Shaping a nanobody against a bacterial GIY-YIG domain protein

A tryptophan in a loop between two helices is the landmark of this site on a bacterial GIY-YIG domain-containing protein. Around it lie hydrophobic side chains, several positive charges and, further along the chain, a second tryptophan.

The target sequence is: MKDYYVYILLCNDGSYYTGMTSNMDARLWQHNNAYFPECYTASRLPLKLVYQTTFSDKYQAFDFEHRIKGWSRKKKQALISVDWNALSKVNN

The starting nanobody is: QVQLQESGGGLVQAGGSLRLSCVASGRPISLEFVVWFRQAPGKERKFVAAIFDEVLLYAESVKGRFTISRDNAKNTVHLQMNSLKPEDTAVYYCHSVEVETLENYWGKGTQVTVSS

In silico complex, binder last:
């Protein structure tokens, strides 16, 4: 079973790059080393991974990537701002 | 000030259903980016489901059993939980990010207890 990742990089110029891959480590290496010189990110180093999610179905990953790629900057920022690591709250 | 409030929790037998609601009160905000988390005793808070604009996401453990939805007329987000299992026992929290301000809001949680 193969996992598919949808991710967002924060580029040095403050822009966002949205992508999809089945191998996150390899793809991040390619981005960080400008392995493909025509890629949007190649002239915008350094990069920061600011969002990632995983799908087991490549068509769901593609649909999600397509939808968020078209979002406004504010919606992308809102997605990134979700507090995925929020502090535990004990009910008082 | 914005307040989120969860409701609809309770005690239910395994195989049963519950419908959770999350409302915003105080100044009006759009419930456009909403996430449900849950926290079992002694465990970290874990992702359950999200509605981001029109995009729905689910944790693998709840796919096919839980459905997230938004009622814009009532400014309410729901989590319909079917085929409940004892491992679904937790406090469920709704969380929202306001798109215009990037402010994060949390509810106080609602207890869901699933007996075997």
């Amino acid at each position: 079973m193969k996992d598919y990742y949808v991710y967002i990089l924060l580029c040095n110029d403050g822009s966002y790059y949205t992508g999809m891959t089945s191998n996150m480590d390899a793809r991040l290496w390619q981005h960080n080393n400008a392995y493909f010189p025509e890629c949007y990110t190649a002239s915008r180093l350094p990069l920061k991974l600011v969002y990632q999610t995983t799908f087991s179905d490549k068509y769901q990953a593609f649909d999600f990537e397509h939808r968020i790629k078209g979002w406004s900057r504010k919606k992308k920022q809102a997605l990134i701002s979700v507090d995925w690591n929020a502090l535990s709250k004990v009910n008082n | 000030q914005v307040q989120l409030q969860e409701s609809g929790g309770g005690l239910v037998q395994a195989g049963g259903s519950l419908r959770l609601s999350c409302v915003a009160s105080g100044r009006p905000i759009s419930l456009e980016f909403v996430v449900w988390f849950r926290q079992a005793p002694g465990k970290e808070r874990k992702f359950v489901a999200a509605i981001f604009d029109e995009v729905l996401l689910y944790a693998e453990s709840v796919k096919g059993r839980f459905t997230i939805s938004r009622d814009n007329a009532k400014n309410t987000v729901h989590l319909q939980m079917n085929s409940l299992k004892p491992e679904d026992t937790a406090v469920y929290y709704c969380h929202s990010v306001e798109v215009e301000t990037l402010e994060n809001y949390w509810g106080k949680g609602t207890q869901v207890t699933v007996s075997s």

All structures here are computer models, and every effect on binding is predicted from them rather than measured. Residues are numbered sequentially along each chain, not by an antibody scheme.

At the start, the binder's F33 in CDR1 and F52 and V55 in CDR2 gather around the landmark, target W71, while CDR3 lies along the target helix from K74 to S81. Each mutant carries one or more swaps in the binder and is compared with the best design so far, the reference.

The E54->D, V55->I mutant is predicted to be a better binder than the reference. In CDR2, E54 only grazes target R67, whereas the shorter D54 forms a salt bridge with it. I55 keeps valine's contacts with target F64, R67 and W71 and offers more hydrophobic surface. Either swap could be responsible, and both carry forward.

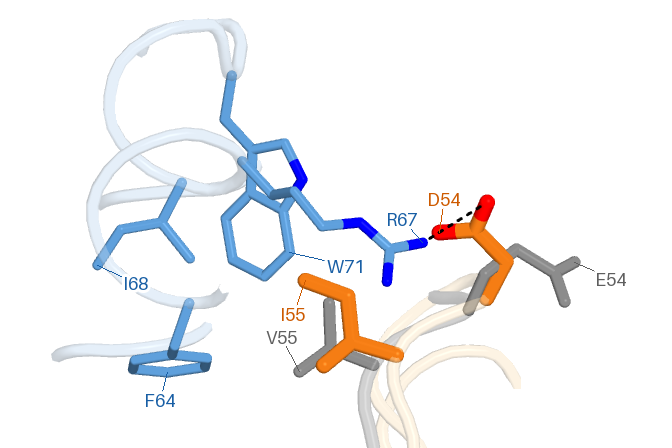
V55->I and E54->D, with old side chains in gray, new ones in orange, and target F64, R67, I68 and W71 in blue. Each close-up shows one of several predicted models, with close polar atoms joined by dashes; the text follows the consensus of the predictions, so the two can differ.

Judged against the reference, the N104->H mutant's predicted hold on the target is firmer. N104 in CDR3 hydrogen-bonds to the backbone of target S81. Histidine both hydrogen-bonds to that serine and rests against it, which may outweigh the contacts lost by binder V97 and V99. H104 joins the reference.

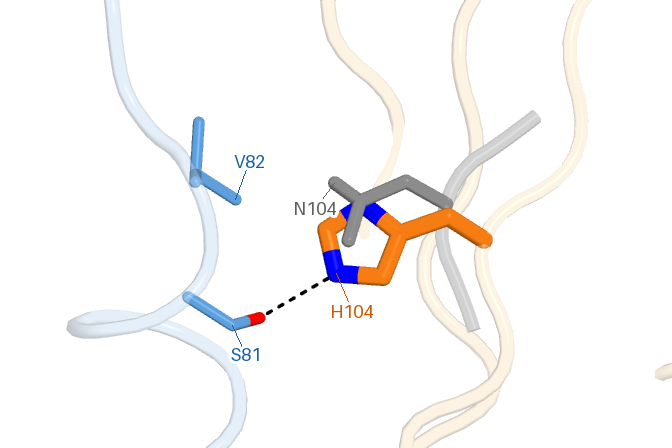
N104->H beside target S81 and V82.

The E32->D, D54->E, I55->V mutant looks, as modelled, like neither a better nor a worse binder than the reference. Binder position 32 in CDR1 has no steady contact either way, E54 gives up the bridge to target R67, and V55 keeps the same partners. The pose also shifts, bringing binder V35, F37 and H95 onto target V82, which may offset the loss. The reference stands.

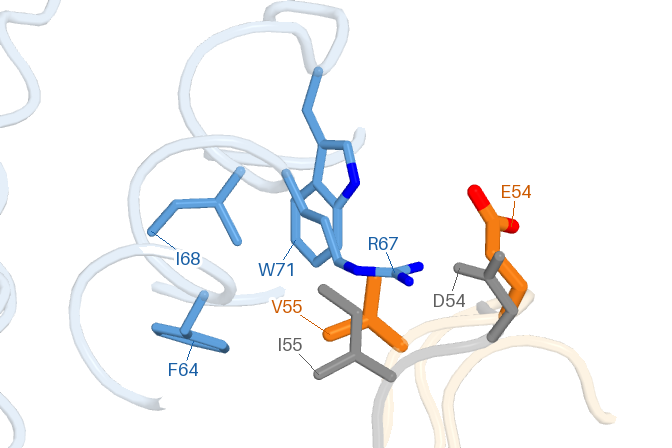
I55->V and D54->E with target F64, R67, I68 and W71.

Following F33->W, the complex is predicted to be less stable. Both rings touch target W71, K75, A78 and L79, but the binder shifts and even gains contacts elsewhere. The contacts alone do not explain the loss, though the larger ring may fit this patch less comfortably. F33 stays.

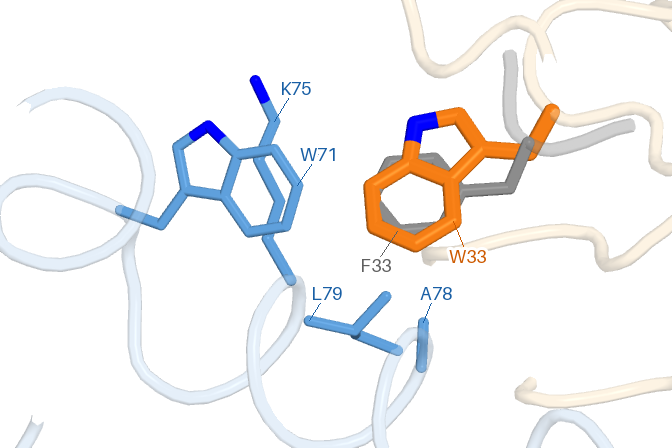
F33->W among target W71, K75, A78 and L79.

When F33->L, F52->H and L57->V are introduced into the reference, predicted binding is greatly weakened. L33 retains only target A78. H52 keeps target W71 but trades L79 and W84 for K75, and V57 in CDR2 keeps target F64 but loses F55. The pose shifts, and binder E60 loses its hydrogen bond to target S56. Shrinking several hydrophobic contacts at once is the likely cost, and none of these swaps is kept.

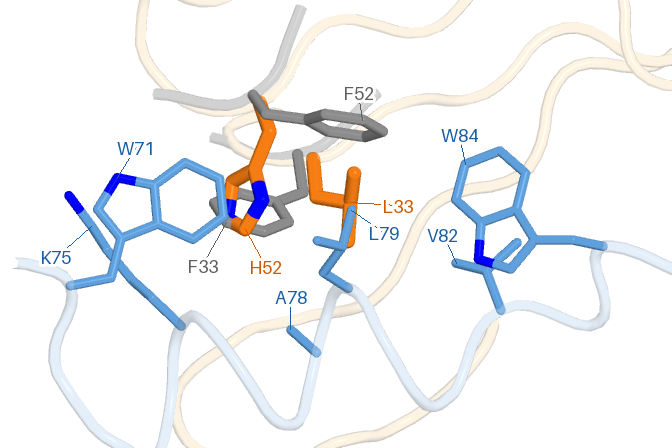
F52->H and F33->L near target W71, K75, A78, L79 and W84.

The E32->L, F52->L, D53->E mutant is expected to bind the target better than the reference. L32 still has no steady partner, and L52 touches only target W71. The longer E53 in CDR2 keeps the salt bridge to target K75 and now also lies against that lysine. In the shifted pose, binder F37 meets target V82, binder A50 meets target W84, and framework R45 pairs with target D83. The gain may come from this new seating, and all three swaps carry forward.

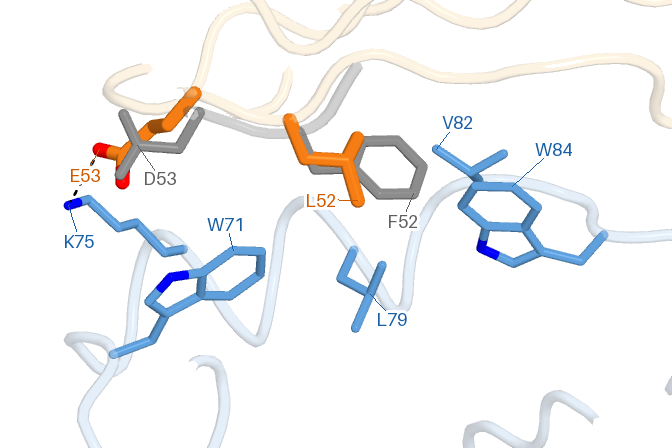
F52->L and D53->E near target W71, K75, L79 and W84.

With F33->M and D54->E, the computed hold on the target is looser than the reference's. The flexible methionine reaches target W71, K75 and A78 but misses L79, while E54 loses the bridge to target R67. Either loss could matter, and both swaps are dropped.

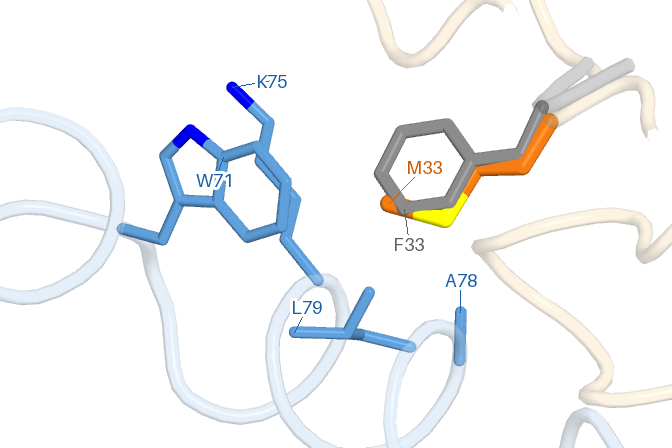
F33->M among target W71, K75, A78 and L79.

The H104->N mutant looks like a worse binder than the reference in the prediction. Histidine hydrogen-bonds to target S81 and lies against S81 and V82, whereas asparagine now only brushes them. This swap has been made alone in both directions, and both comparisons favor histidine, so it stays.

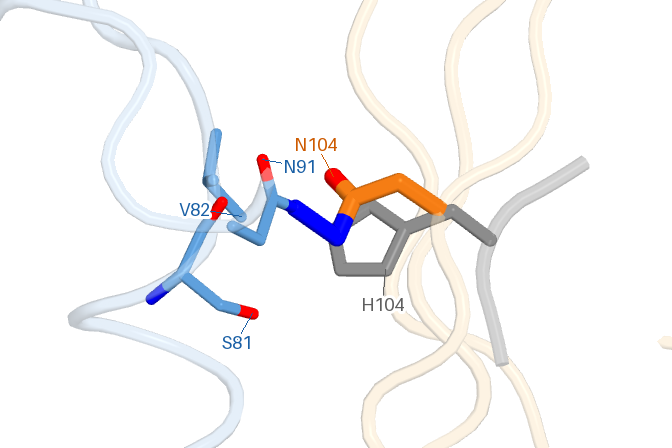
H104->N with target S81, V82 and N91.

Following L52->F, the modelled complex is less stable. Phenylalanine keeps leucine's contact with target W71 and adds K75, but binder F33 and E53 stop packing against that lysine. The ring seems to gain its contact at its neighbors' expense. L52 is retained.

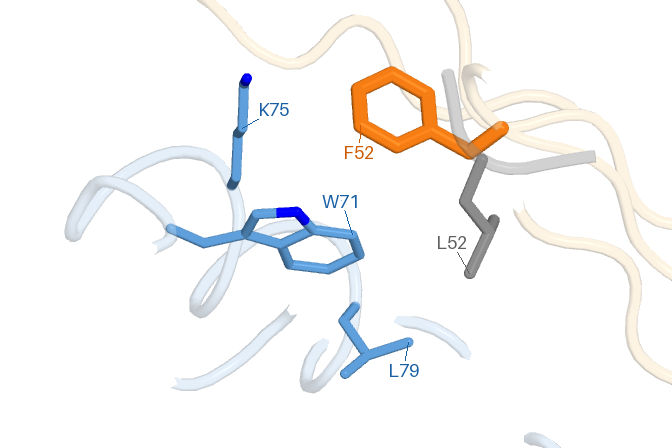
L52->F beside target W71, K75 and L79.

When I55->V and L102->F enter the reference, binding is predicted to weaken. V55 still touches target F64, R67 and W71, and F102 in CDR3 adds target K74 to leucine's partners, Q77 and A78. No lost contact explains the result, and neither swap can be singled out. Both are set aside.

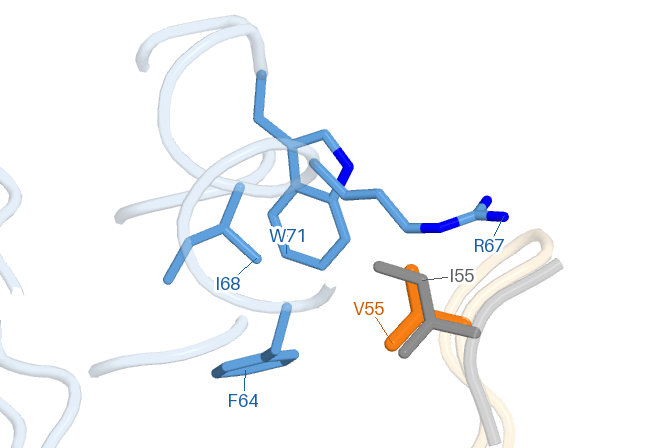
I55->V with target F64, R67, I68 and W71.

The E100->Q mutant is predicted to be about as good a binder as the reference. E100 in CDR3 makes a salt bridge and a backbone hydrogen bond with target K74, which the neutral glutamine scarcely reaches. Charged groups must shed water to pair, so this bridge may bring little net benefit. The reference keeps E100.

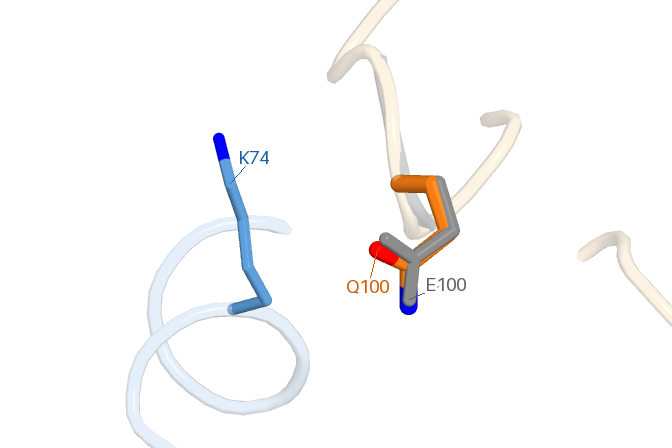
E100->Q beside target K74.

Judged against the reference, the H95->L, E100->Q mutant's modelled hold is neither firmer nor looser. L95 in CDR3 settles against target V82, which histidine hardly touches. Q100 keeps the backbone hydrogen bond to target K74 without the salt bridge, and binder R45 loses its bridge to target D83. The changes may be minor or may cancel, and the reference is unchanged.

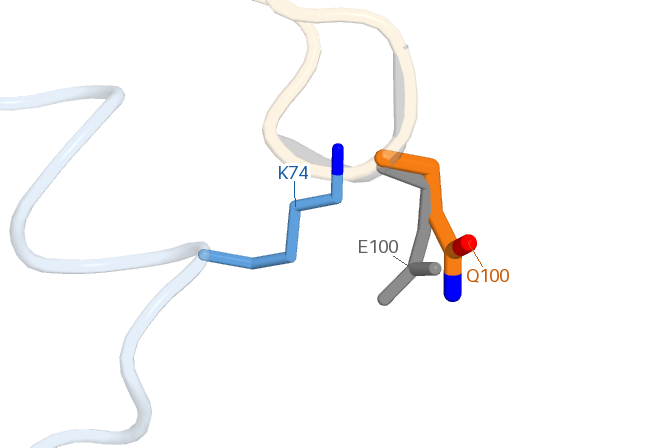
E100->Q and target K74 in this double mutant.

The F33->Y, V35->S, H104->F mutant looks, by computation, like a far worse binder than the reference. Y33 keeps phenylalanine's partners, but the small, polar S35 in CDR1 leaves target W84. F104, whose ring cannot make histidine's hydrogen bond, moves from target S81 and V82 to N85 and K89. As the pose shifts, binder F47 and A50 also leave target W84, and binder R45 parts from target D83. Uncovering that tryptophan plausibly contributes, and all three swaps are discarded.

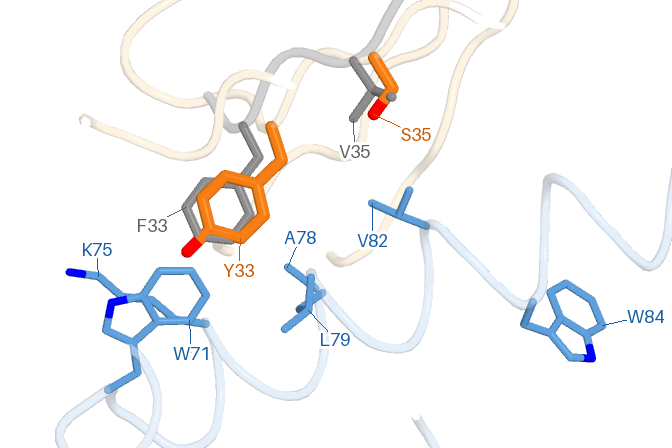
F33->Y and V35->S near target W71, K75, A78, L79, V82 and W84.

Following A50->V and D54->W, the complex is expected to be less stable. Although larger than alanine, V50 in CDR2 loses target W84, and W54 replaces the salt bridge to target R67 with a glancing touch. Binder V35 and F37 also let go of target W84 and V82, respectively. The cost could arise at either site, and neither swap is kept.

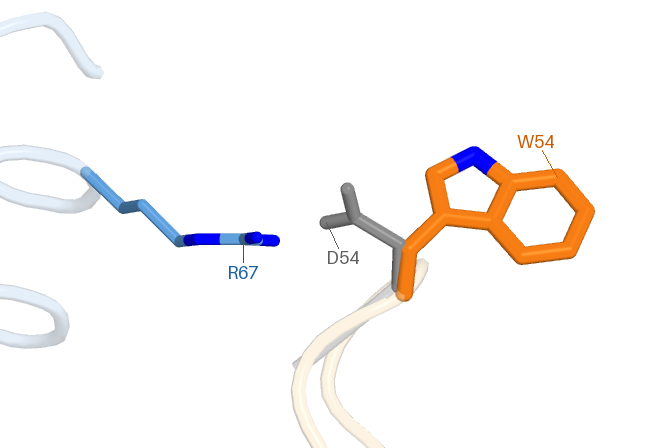
D54->W beside target R67.

When F33->Q and L57->W are introduced, predicted binding is greatly weakened. In the reference, F33 covers the patch around target W71, and L57 rests on target F55 and F64. The mutant cannot be placed reliably on the target, so its contacts are unknown. A polar amide on a hydrophobic patch and excess bulk at binder position 57 are only possible explanations. The reference stands.

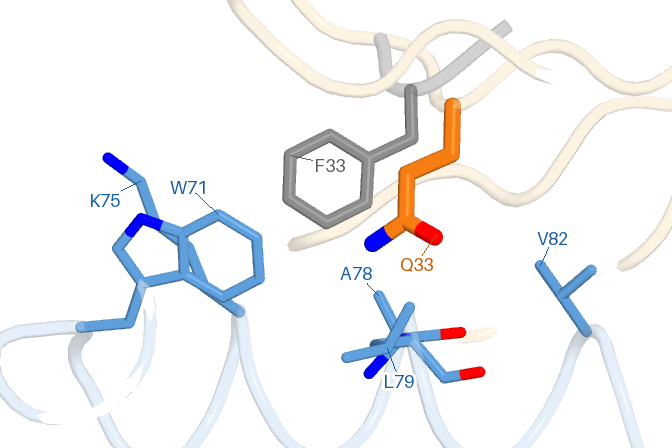
F33->Q with target W71, K75, A78, L79 and V82.

The V97->F mutant is predicted to be a far worse binder than the reference. V97 in CDR3 touches target A78, and phenylalanine keeps that contact while adding V82. The contacts do not account for so large a loss, though a ring may be too bulky this close to the helix. V97 stays.

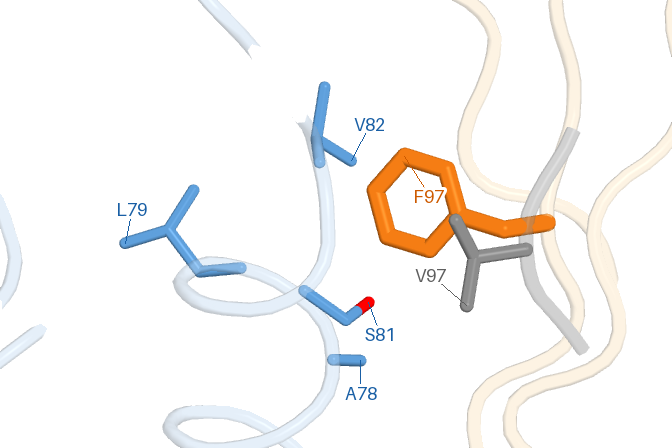
V97->F near target A78, L79, S81 and V82.

The best design overall carries E32->L, F52->L, D53->E, E54->D, V55->I and N104->H. It is predicted to bind far better than the start, and its interface is modelled with confidence.

Its sequence is: QVQLQESGGGLVQAGGSLRLSCVASGRPISLLFVVWFRQAPGKERKFVAAILEDILLYAESVKGRFTISRDNAKNTVHLQMNSLKPEDTAVYYCHSVEVETLEHYWGKGTQVTVSS

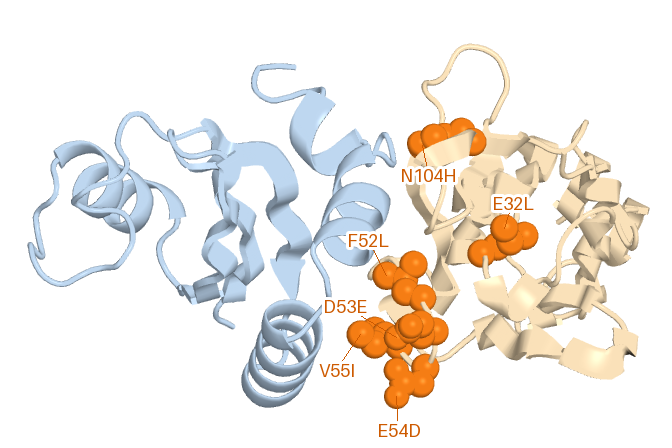
The final complex, with the target in pale blue, the binder in pale orange and the side chains that differ from the start as orange spheres.

Against this target, the predictions favor hydrophobic side chains of well-matched size around target W71 and its neighboring helices. In the binder, that means phenylalanine over tryptophan at 33, leucine over phenylalanine at 52 and valine over phenylalanine at 97, each supported by a lone swap. Binder I55 and L57 cover target F64, while binder V35, F47 and A50 cover target W84, although their individual contributions are not isolated.

Among the polar contacts, the clearest preference is for binder H104, which both packs and hydrogen-bonds at target S81. The favored design also sets the acidic E53 and D54 against target K75 and R67, with support only from combined swaps, whereas the charge on binder E100 appears dispensable. The predictions argue against bulkier rings at binder positions 33, 52 and 97, and against sets of swaps that thin the hydrophobic cover or pull the binder away from target W84.